# A helical minibinder against an Ead/Ea22-like protein

Target, an Ead/Ea22-like family protein from Enterobacteriaceae: MSNIDKQAVQAVADLKAGYTLWHADVEIIQQMALDAVTLLDELEAAEKRIAELEAREVLLPPKAPDNLASCLDGYEKWLIATTFRDTWNSCLAEVVRVNAAAGKGE

Starting binder, 79 residues: SRRLRRAIERMVRPIQRALERIKEVLIGSDNLEEVRRFFAMMREMVRERKEYLGYPELWESLERSVERVLREIEEAHRQ

Co-folded model of the target and the binder:
């Protein structure tokens, strides 16, 4: 990724007005500018990815479809499908809650 | 994140146990087509979460459990 030496970057940050810049100083400053652009692009891409994930979370149904049990005929079958739906929804509620908290970076 | 991974991991065993209960009931069904539709819905539920939440290895474990239980029901009907 970057070959920037933090000590060299600190030396540039310590420059004062009136100092003459050498060719090597200009190269360090130019590399710092290129790396900053790269970091800003990476930040923008990460922010876009986070926004996309957050939007998908809002649109994603949090629970099993209500009609899951209706595809089975019979009371015992209906009961077992309803029990599965409740189990799934209970487990998924915790996952959704944790996922939302992780998206906020806390 | 580690918390999200752990939350998904905690789903695996309760859902697997629920699938075993489903098998006990549905293995006696005289309508194999309704059973296949029910399991297709469950597979889609898992697939949607795999795509959205990530950690595919965990969701694939659930997917394999759903497929295994259906195969066991189908095999019982052939015997």
């Amino acid at each position: 990724m970057s070959n920037i030496d933090k000590q060299a970057v600190q030396a540039v940050a310590d420059l004062k007005a009136g100092y003459t810049l050498w060719h090597a100083d200009v190269e360090i400053i130019q590399q710092m500018a290129l790396d900053a652009v790269t970091l800003l692009d990476e930040l923008e891409a990460a922010e876009k990815r986070i926004a996309e994930l957050e939007a998908r979370e809002v649109l994603l149904p949090p629970k099993a479809p209500d009609n899951l049990a209706s595809c089975l005929d019979g009371y015992e079958k209906w009961l077992i499908a309803t029990t599965f739906r409740d189990t799934w929804n209970s487990c998924l509620a915790e996952v959704v809650r944790v996922n939302a908290a992780a998206g906020k970076g806390e | 994140s580690r918390r999200l991974r752990r939350a998904i991991e905690r789903m695996v065993r309760p859902i697997q146990r629920a699938l075993e209960r489903i098998k006990e009931v549905l293995i006696g069904s005289d309508n194999l087509e309704e059973v296949r539709r029910f399991f297709a819905m469950m597979r889609e539920m898992v697939r949607e979460r795999k795509e959205y939440l990530g950690y595919p290895e965990l969701w694939e474990s659930l997917e394999r459990s759903v497929e295994r239980v259906l195969r066991e029901i189908e095999e019982a009907h052939r015997q």

The site combines a target helix bearing Phe84, Trp88, Cys91 and Val95 with the stretch before it, which includes Pro61, Pro65, Leu68 and Leu72. Binder helix 1 runs along the target helix, while helix 2 also reaches the preceding stretch. All structures here are computed, as is every verdict on whether a swap strengthens, weakens or maintains binding. Each variant is built on and compared with the baseline, the best design so far.

## The binder's second loop and helix 3

The first variant pairs Arg49Glu and Tyr55Gly in the loop after binder helix 2. Arg49 lies against target Pro61, Trp88 and Leu92, while Tyr55 has no lasting target contact. The modelled interaction gets stronger, and both swaps enter the baseline. Neither new residue holds the target, but binder Leu53 gains a backbone-to-backbone hydrogen bond with target Leu59. Binder Arg21 and Ile22 also reach target Ile80, and binder Pro14 leaves target Cys91. The loop may be settling into a better position, though the two swaps cannot be separated.

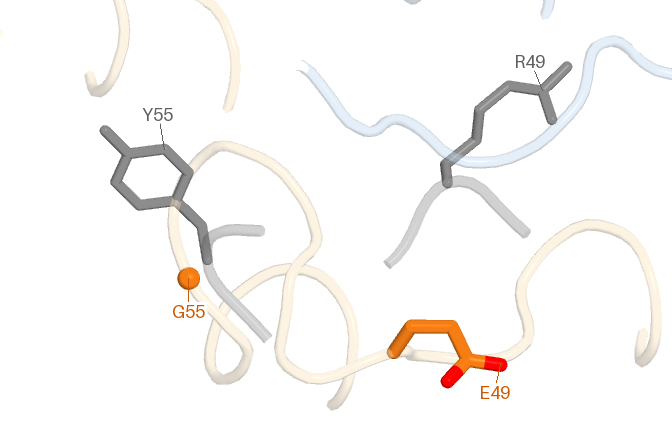
Arg49Glu and Tyr55Gly, with the old binder laid onto the new pose, old side chains gray and new orange; target residues, blue in close-ups, are too distant to be drawn. The close-ups each come from a single predicted structure, whose polar contacts are dashed; the discussion ignores those that don't recur across predictions.

Trp59Phe shrinks an aromatic residue in binder helix 3 that touches target Leu60 and Pro61. This weakens the modelled interaction, and Trp59 stays. Phe59 has no stable contact and the backbone bond of binder Leu53 is lost, although binder Glu49 and Pro14 gain contacts. The larger ring probably helps seat this end of the binder against the target loop.

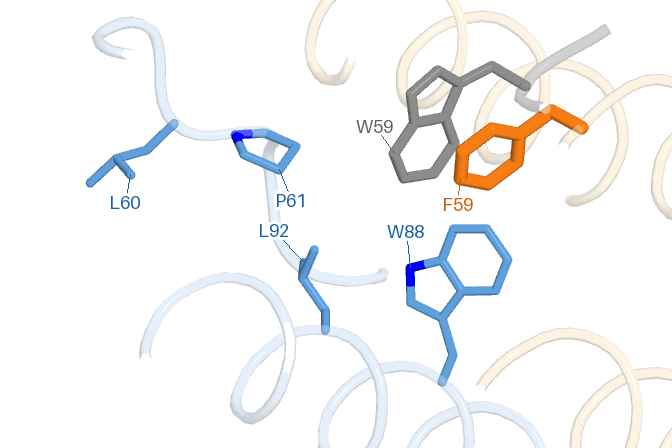
Trp59Phe beside target Leu60, Pro61, Trp88 and Leu92.

Glu67Asp shortens a helix 3 side chain that does not engage the target. The modelled interaction is about the same, so the baseline stands. Asp67 finds no partner either, as might be expected of a swap that keeps the charge and lies outside the interface.

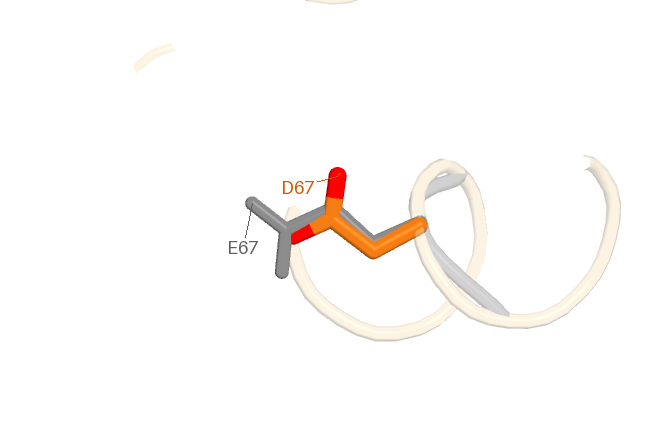
Glu67Asp, with no target residue near enough to draw.

## Near target Val98

Arg3Ala trims a residue at the start of binder helix 1 that only grazes target Val98 and Glu106. Little changes in the modelled interaction, and the swap is not kept. Ala3 still brushes Val98, suggesting that the long, charged side chain adds little here.

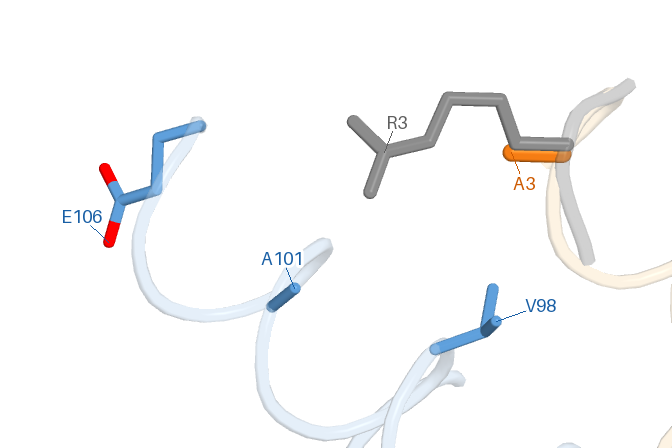
Arg3Ala with target Val98, Ala101 and Glu106.

Leu4Glu in helix 1 comes with Val46Ile in helix 2. Binder Leu4 rests on target Val98 and Asn99, and binder Val46 on target Trp88. The modelled interaction gets weaker, and both swaps are dropped. Glu4 trades the leucine's contacts for a salt bridge with target Arg56, while Ile46 still meets Trp88. The ion pair may not repay the lost nonpolar contact, or the larger isoleucine may fit less well.

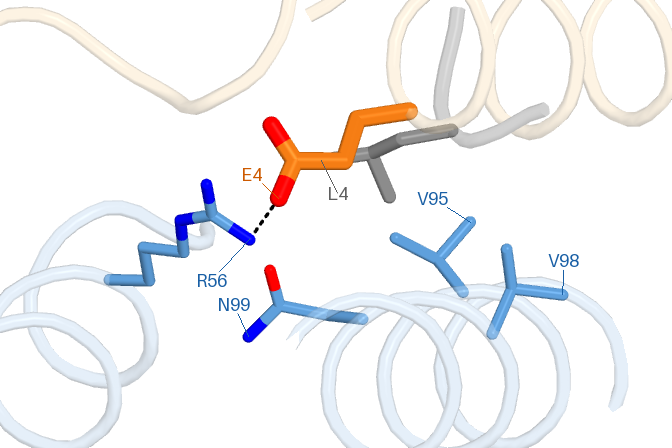
Leu4Glu among target Arg56, Val95, Val98 and Asn99.

## Binder helix 2 and its flanking loops

Glu34Tyr and Glu51Phe replace two acids with aromatics. Binder Glu34, in helix 2, touches target Leu72, hydrogen-bonds to the backbone of target Asp73 and forms a salt bridge with target Lys77. Binder Glu51, in the second loop, just skims target Leu59. The modelled interaction becomes far weaker, and the baseline is retained. The variant cannot be placed reliably, so its contacts are unknown. Tyrosine cannot supply the charge that pairs with Lys77, a plausible cause, but Phe51 may contribute.

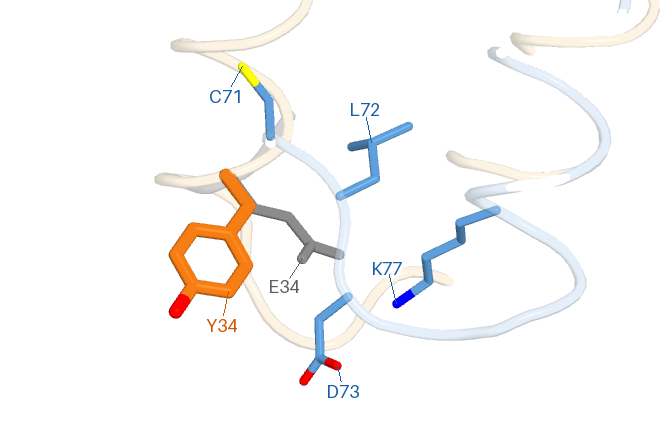
Glu34Tyr with target Cys71, Leu72, Asp73 and Lys77.

Met45Glu changes a helix 2 residue nestled among target Ala64, Pro65, Leu68, Phe84 and Trp88. The result is a much weaker modelled interaction, and Met45 remains. No trustworthy arrangement of the complex emerges. The likely reason is that a carboxylate entering this nonpolar pocket must shed water with no positive charge to compensate.

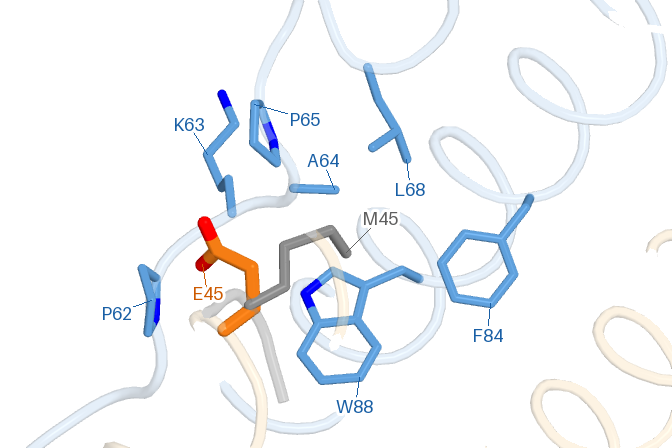
Met45Glu amid target Pro62, Ala64, Pro65, Leu68, Phe84 and Trp88.

Asp30Ala and Asn31Asp alter the loop between binder helices 1 and 2, where neither original residue keeps hold of the target. The modelled interaction holds roughly level, and neither swap is adopted. Ala30 lightly touches target Lys77, Asp31 stays free, and the hydrogen bond from binder Ser29 to Lys77 now involves the backbone. These two loop positions appear tolerant.

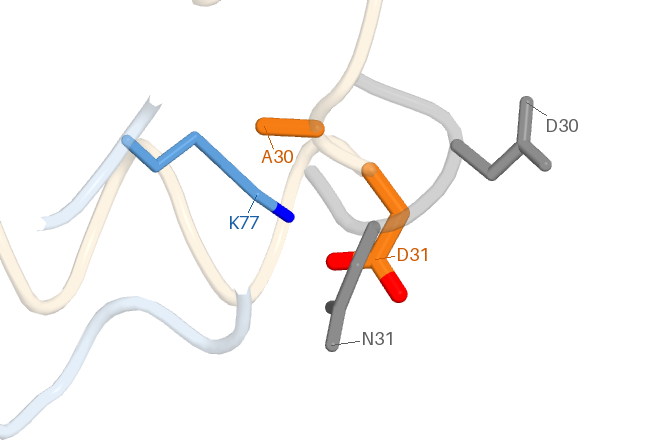
Asp30Ala and Asn31Asp near target Lys77, with the old binder laid onto the new pose.

## The patches around target Cys91 and Leu72

Pro14Arg replaces a proline within binder helix 1 that, in the baseline, makes only glancing contact with target Thr87. The modelled interaction strengthens, and Arg14 joins the baseline. It lies against target Cys91, while binder Met11 gains target Val95 and binder Lys50 gains target Leu59. Proline lacks the backbone NH that a helix uses for hydrogen bonding, so replacing it probably lets helix 1 sit more evenly. No salt bridge appears, which suggests that helix shape and side-chain reach matter more here than charge.

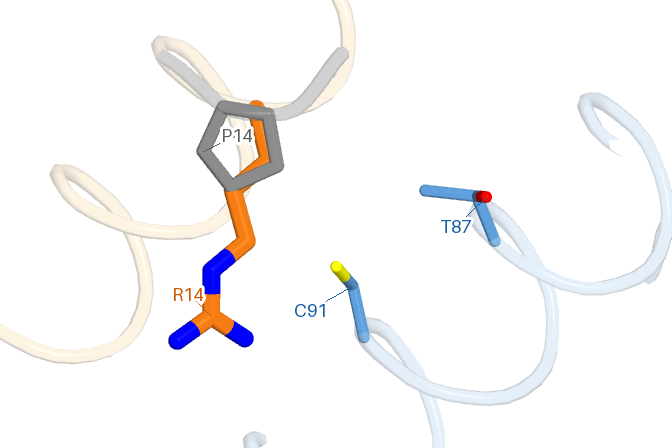
Pro14Arg beside target Thr87 and Cys91.

Leu26Tyr in helix 1 is combined with Phe38Val in helix 2. Binder Leu26 contacts target Leu72 and Lys77, and binder Phe38 sits among target Leu68, Cys71, Leu72 and Ala81. The modelled interaction weakens sharply, and the pair is discarded. The binder's position is too uncertain to read contacts from. Valine may leave the ring's space unfilled, and tyrosine may crowd the same patch; either could be responsible.

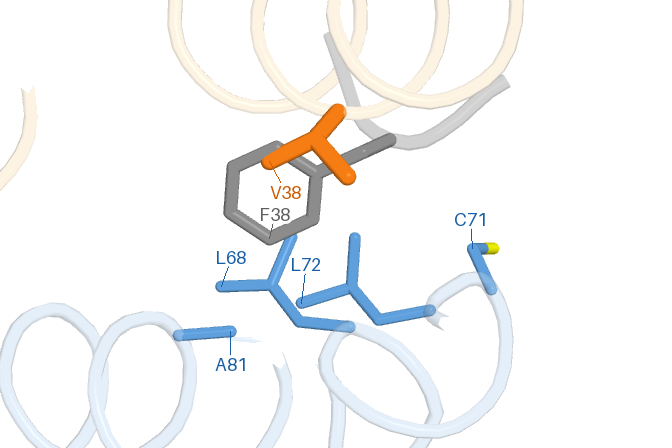
Phe38Val with target Leu68, Cys71, Leu72 and Ala81.

Glu34Val alone changes the helix 2 glutamate that touches target Leu72 and bonds with target Asp73 and Lys77. The modelled interaction comes out weaker, so Glu34 stays. Val34 keeps the Leu72 contact but makes neither the hydrogen bond nor the salt bridge. Those polar links seem to be the value of this position, although valine's poorer fit to helices could add to the loss.

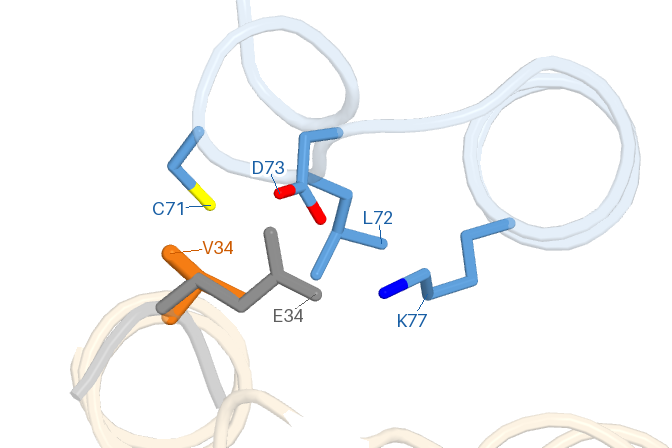
Glu34Val beside target Cys71, Leu72, Asp73 and Lys77.

Met11Phe in helix 1 is paired with Glu74Leu in helix 3. Binder Met11 touches target Trp88, Cys91, Leu92 and Val95, whereas binder Glu74 has no regular target partner. The modelled interaction is essentially unchanged, and the baseline carries on. Phe11 retains all of these but Leu92, and Leu74 stays off the interface. Elsewhere, binder Ser29 loses its hydrogen bond, binder Lys50 releases target Leu59, and binder Leu53 trades packing with target Val58 for Leu59. Position 11 seems to accept another large nonpolar residue without clear benefit.

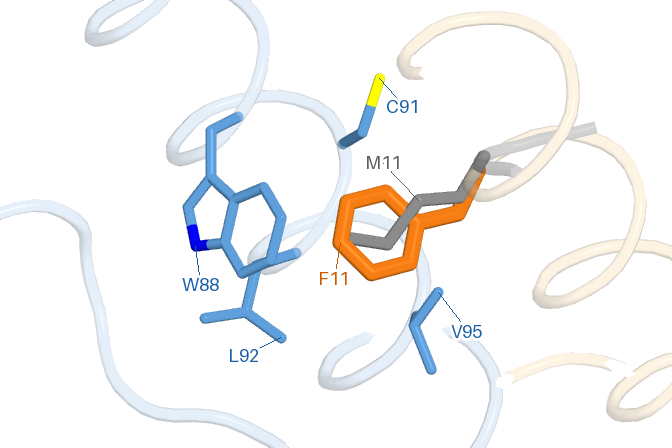
Met11Phe among target Trp88, Cys91, Leu92 and Val95.

Phe38Ile and Lys50Ala change helix 2 and the loop after it. Binder Phe38 occupies the patch of target Leu68, Cys71, Leu72 and Ala81, and binder Lys50 leans on target Leu59. A far weaker modelled interaction follows, and neither swap is kept. The prediction offers no dependable placement for the binder. Both variants with a smaller, branched residue at position 38 fare badly, which points to a need for the ring, though each carries a second swap.

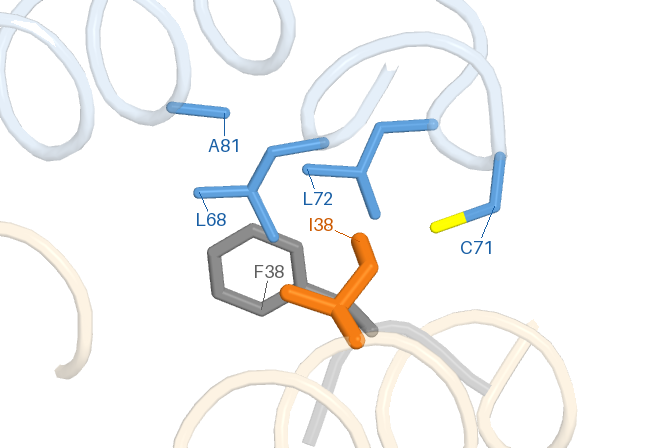
Phe38Ile, with the variant laid onto the earlier design's pose, beside target Leu68, Cys71, Leu72 and Ala81.

## Target Val98 and the proline-rich loop

Ala7Lys in helix 1 accompanies Trp59Val in helix 3. Binder Ala7 touches target Val98, and binder Trp59 touches target Pro61. The modelled interaction gets much weaker, leaving the baseline as it is. Lys7 keeps Val98 and adds a salt bridge with target Glu94, but Val59 loses hold of the target. Binder Lys50 and Tyr52 leave target Leu59, and binder Ile15 leaves target Thr87, while binder Glu49 gains target Trp88. Given Trp59Phe, losing the tryptophan is a likely contributor, though the effect of Lys7 is unresolved.

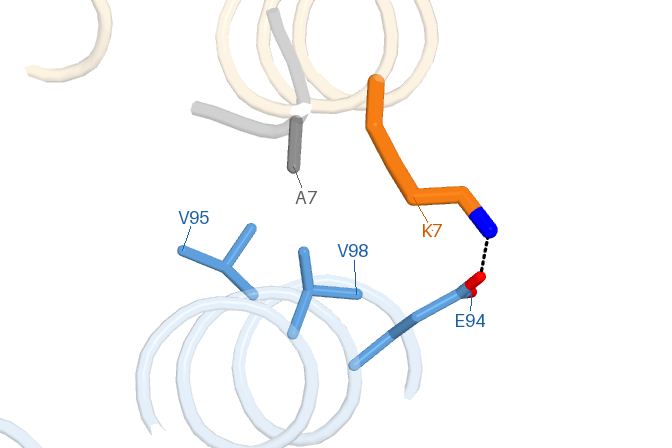
Ala7Lys with target Glu94, Val95 and Val98.

Ser29Glu and Met41Glu add acids to the first loop and helix 2. Binder Ser29 hydrogen-bonds to target Lys77, and binder Met41 lies across target Pro65, Asn67 and Leu68. The modelled interaction is greatly weakened, and both swaps are set aside. Glu29 forms a salt bridge with Lys77, but Glu41 scarcely reaches Pro65. Binder Val25, Leu26 and Met45 lose target Glu76, Lys77 and Leu68, respectively. The lost packing probably outweighs the new ion pair, although neither swap is tested alone.

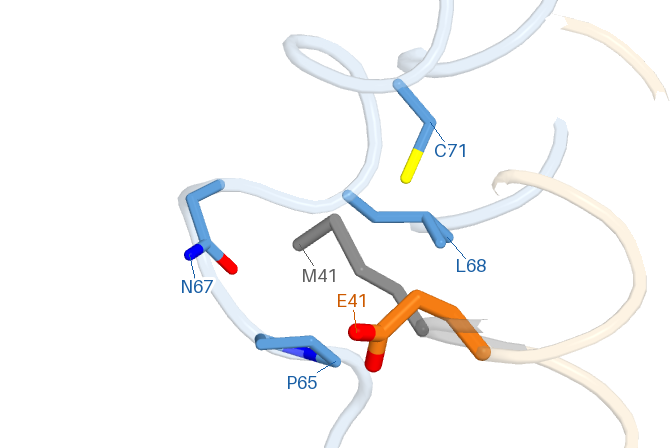
Met41Glu near target Pro65, Asn67, Leu68 and Cys71.

Ile15Leu and Met45Trp alter helices 1 and 2. Binder Ile15 meets target Phe84, Thr87 and Trp88, and binder Met45 meets target Ala64, Pro65, Leu68 and Trp88. The modelled interaction turns out far weaker, and the baseline is kept. Leu15 has the same partners as before, and Trp45 keeps those of methionine while adding target Pro62. Farther off, binder Met11, Lys50 and Leu53 lose target Val95, Leu59 and Val58, respectively. The local contacts do not explain so large a drop. The bulky ring, or the different branching of leucine, may shift the binder as a whole.

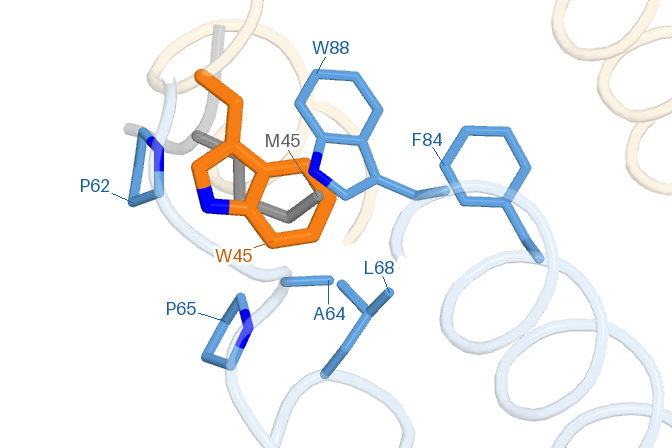
Met45Trp amid target Pro62, Ala64, Pro65, Leu68, Phe84 and Trp88.

## The whole interface

The best design carries Arg49Glu, Tyr55Gly and Pro14Arg, and its modelled interaction is far stronger than that of the starting binder. Its interface is predicted with confidence.

Final binder: SRRLRRAIERMVRRIQRALERIKEVLIGSDNLEEVRRFFAMMREMVREEKEYLGGPELWESLERSVERVLREIEEAHRQ

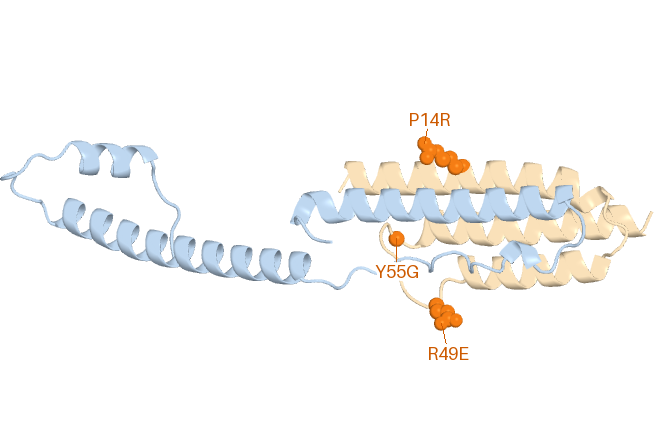
The final complex, with the target pale blue, the binder pale orange and the side chains that differ from the start as orange spheres.

The predictions favor a broad nonpolar face built from two helices. Binder Met11, Ile15, Ala18, Leu19, Ile22, Met42 and Val46 cover the target helix around Phe84 and Trp88, and binder Leu4, Ala7 and Ile8 extend that cover toward target Val95 and Val98. Binder Phe38, Met41 and Met45 surround target Leu68, where an aromatic ring at 38 and flexible nonpolar chains at 41 and 45 appear preferred. Of these three, only position 45 is tested by a single swap.

Around that core, the predictions favor glutamate at binder position 34 for target Asp73 and Lys77, arginine over proline at binder position 14, and tryptophan at binder position 59 beside target Pro61. They also favor the loop carrying Glu49 and Gly55, in which binder Leu53 pairs with the backbone of target Leu59. Binder positions 3, 11, 30, 31, 67 and 74 tolerate the swaps tried.

The predictions argue against putting acids on the nonpolar face, shrinking the rings at binder positions 38 and 59 and, less certainly, adding bulk at 45. In these variants, a new salt bridge never makes up for the packing lost alongside it.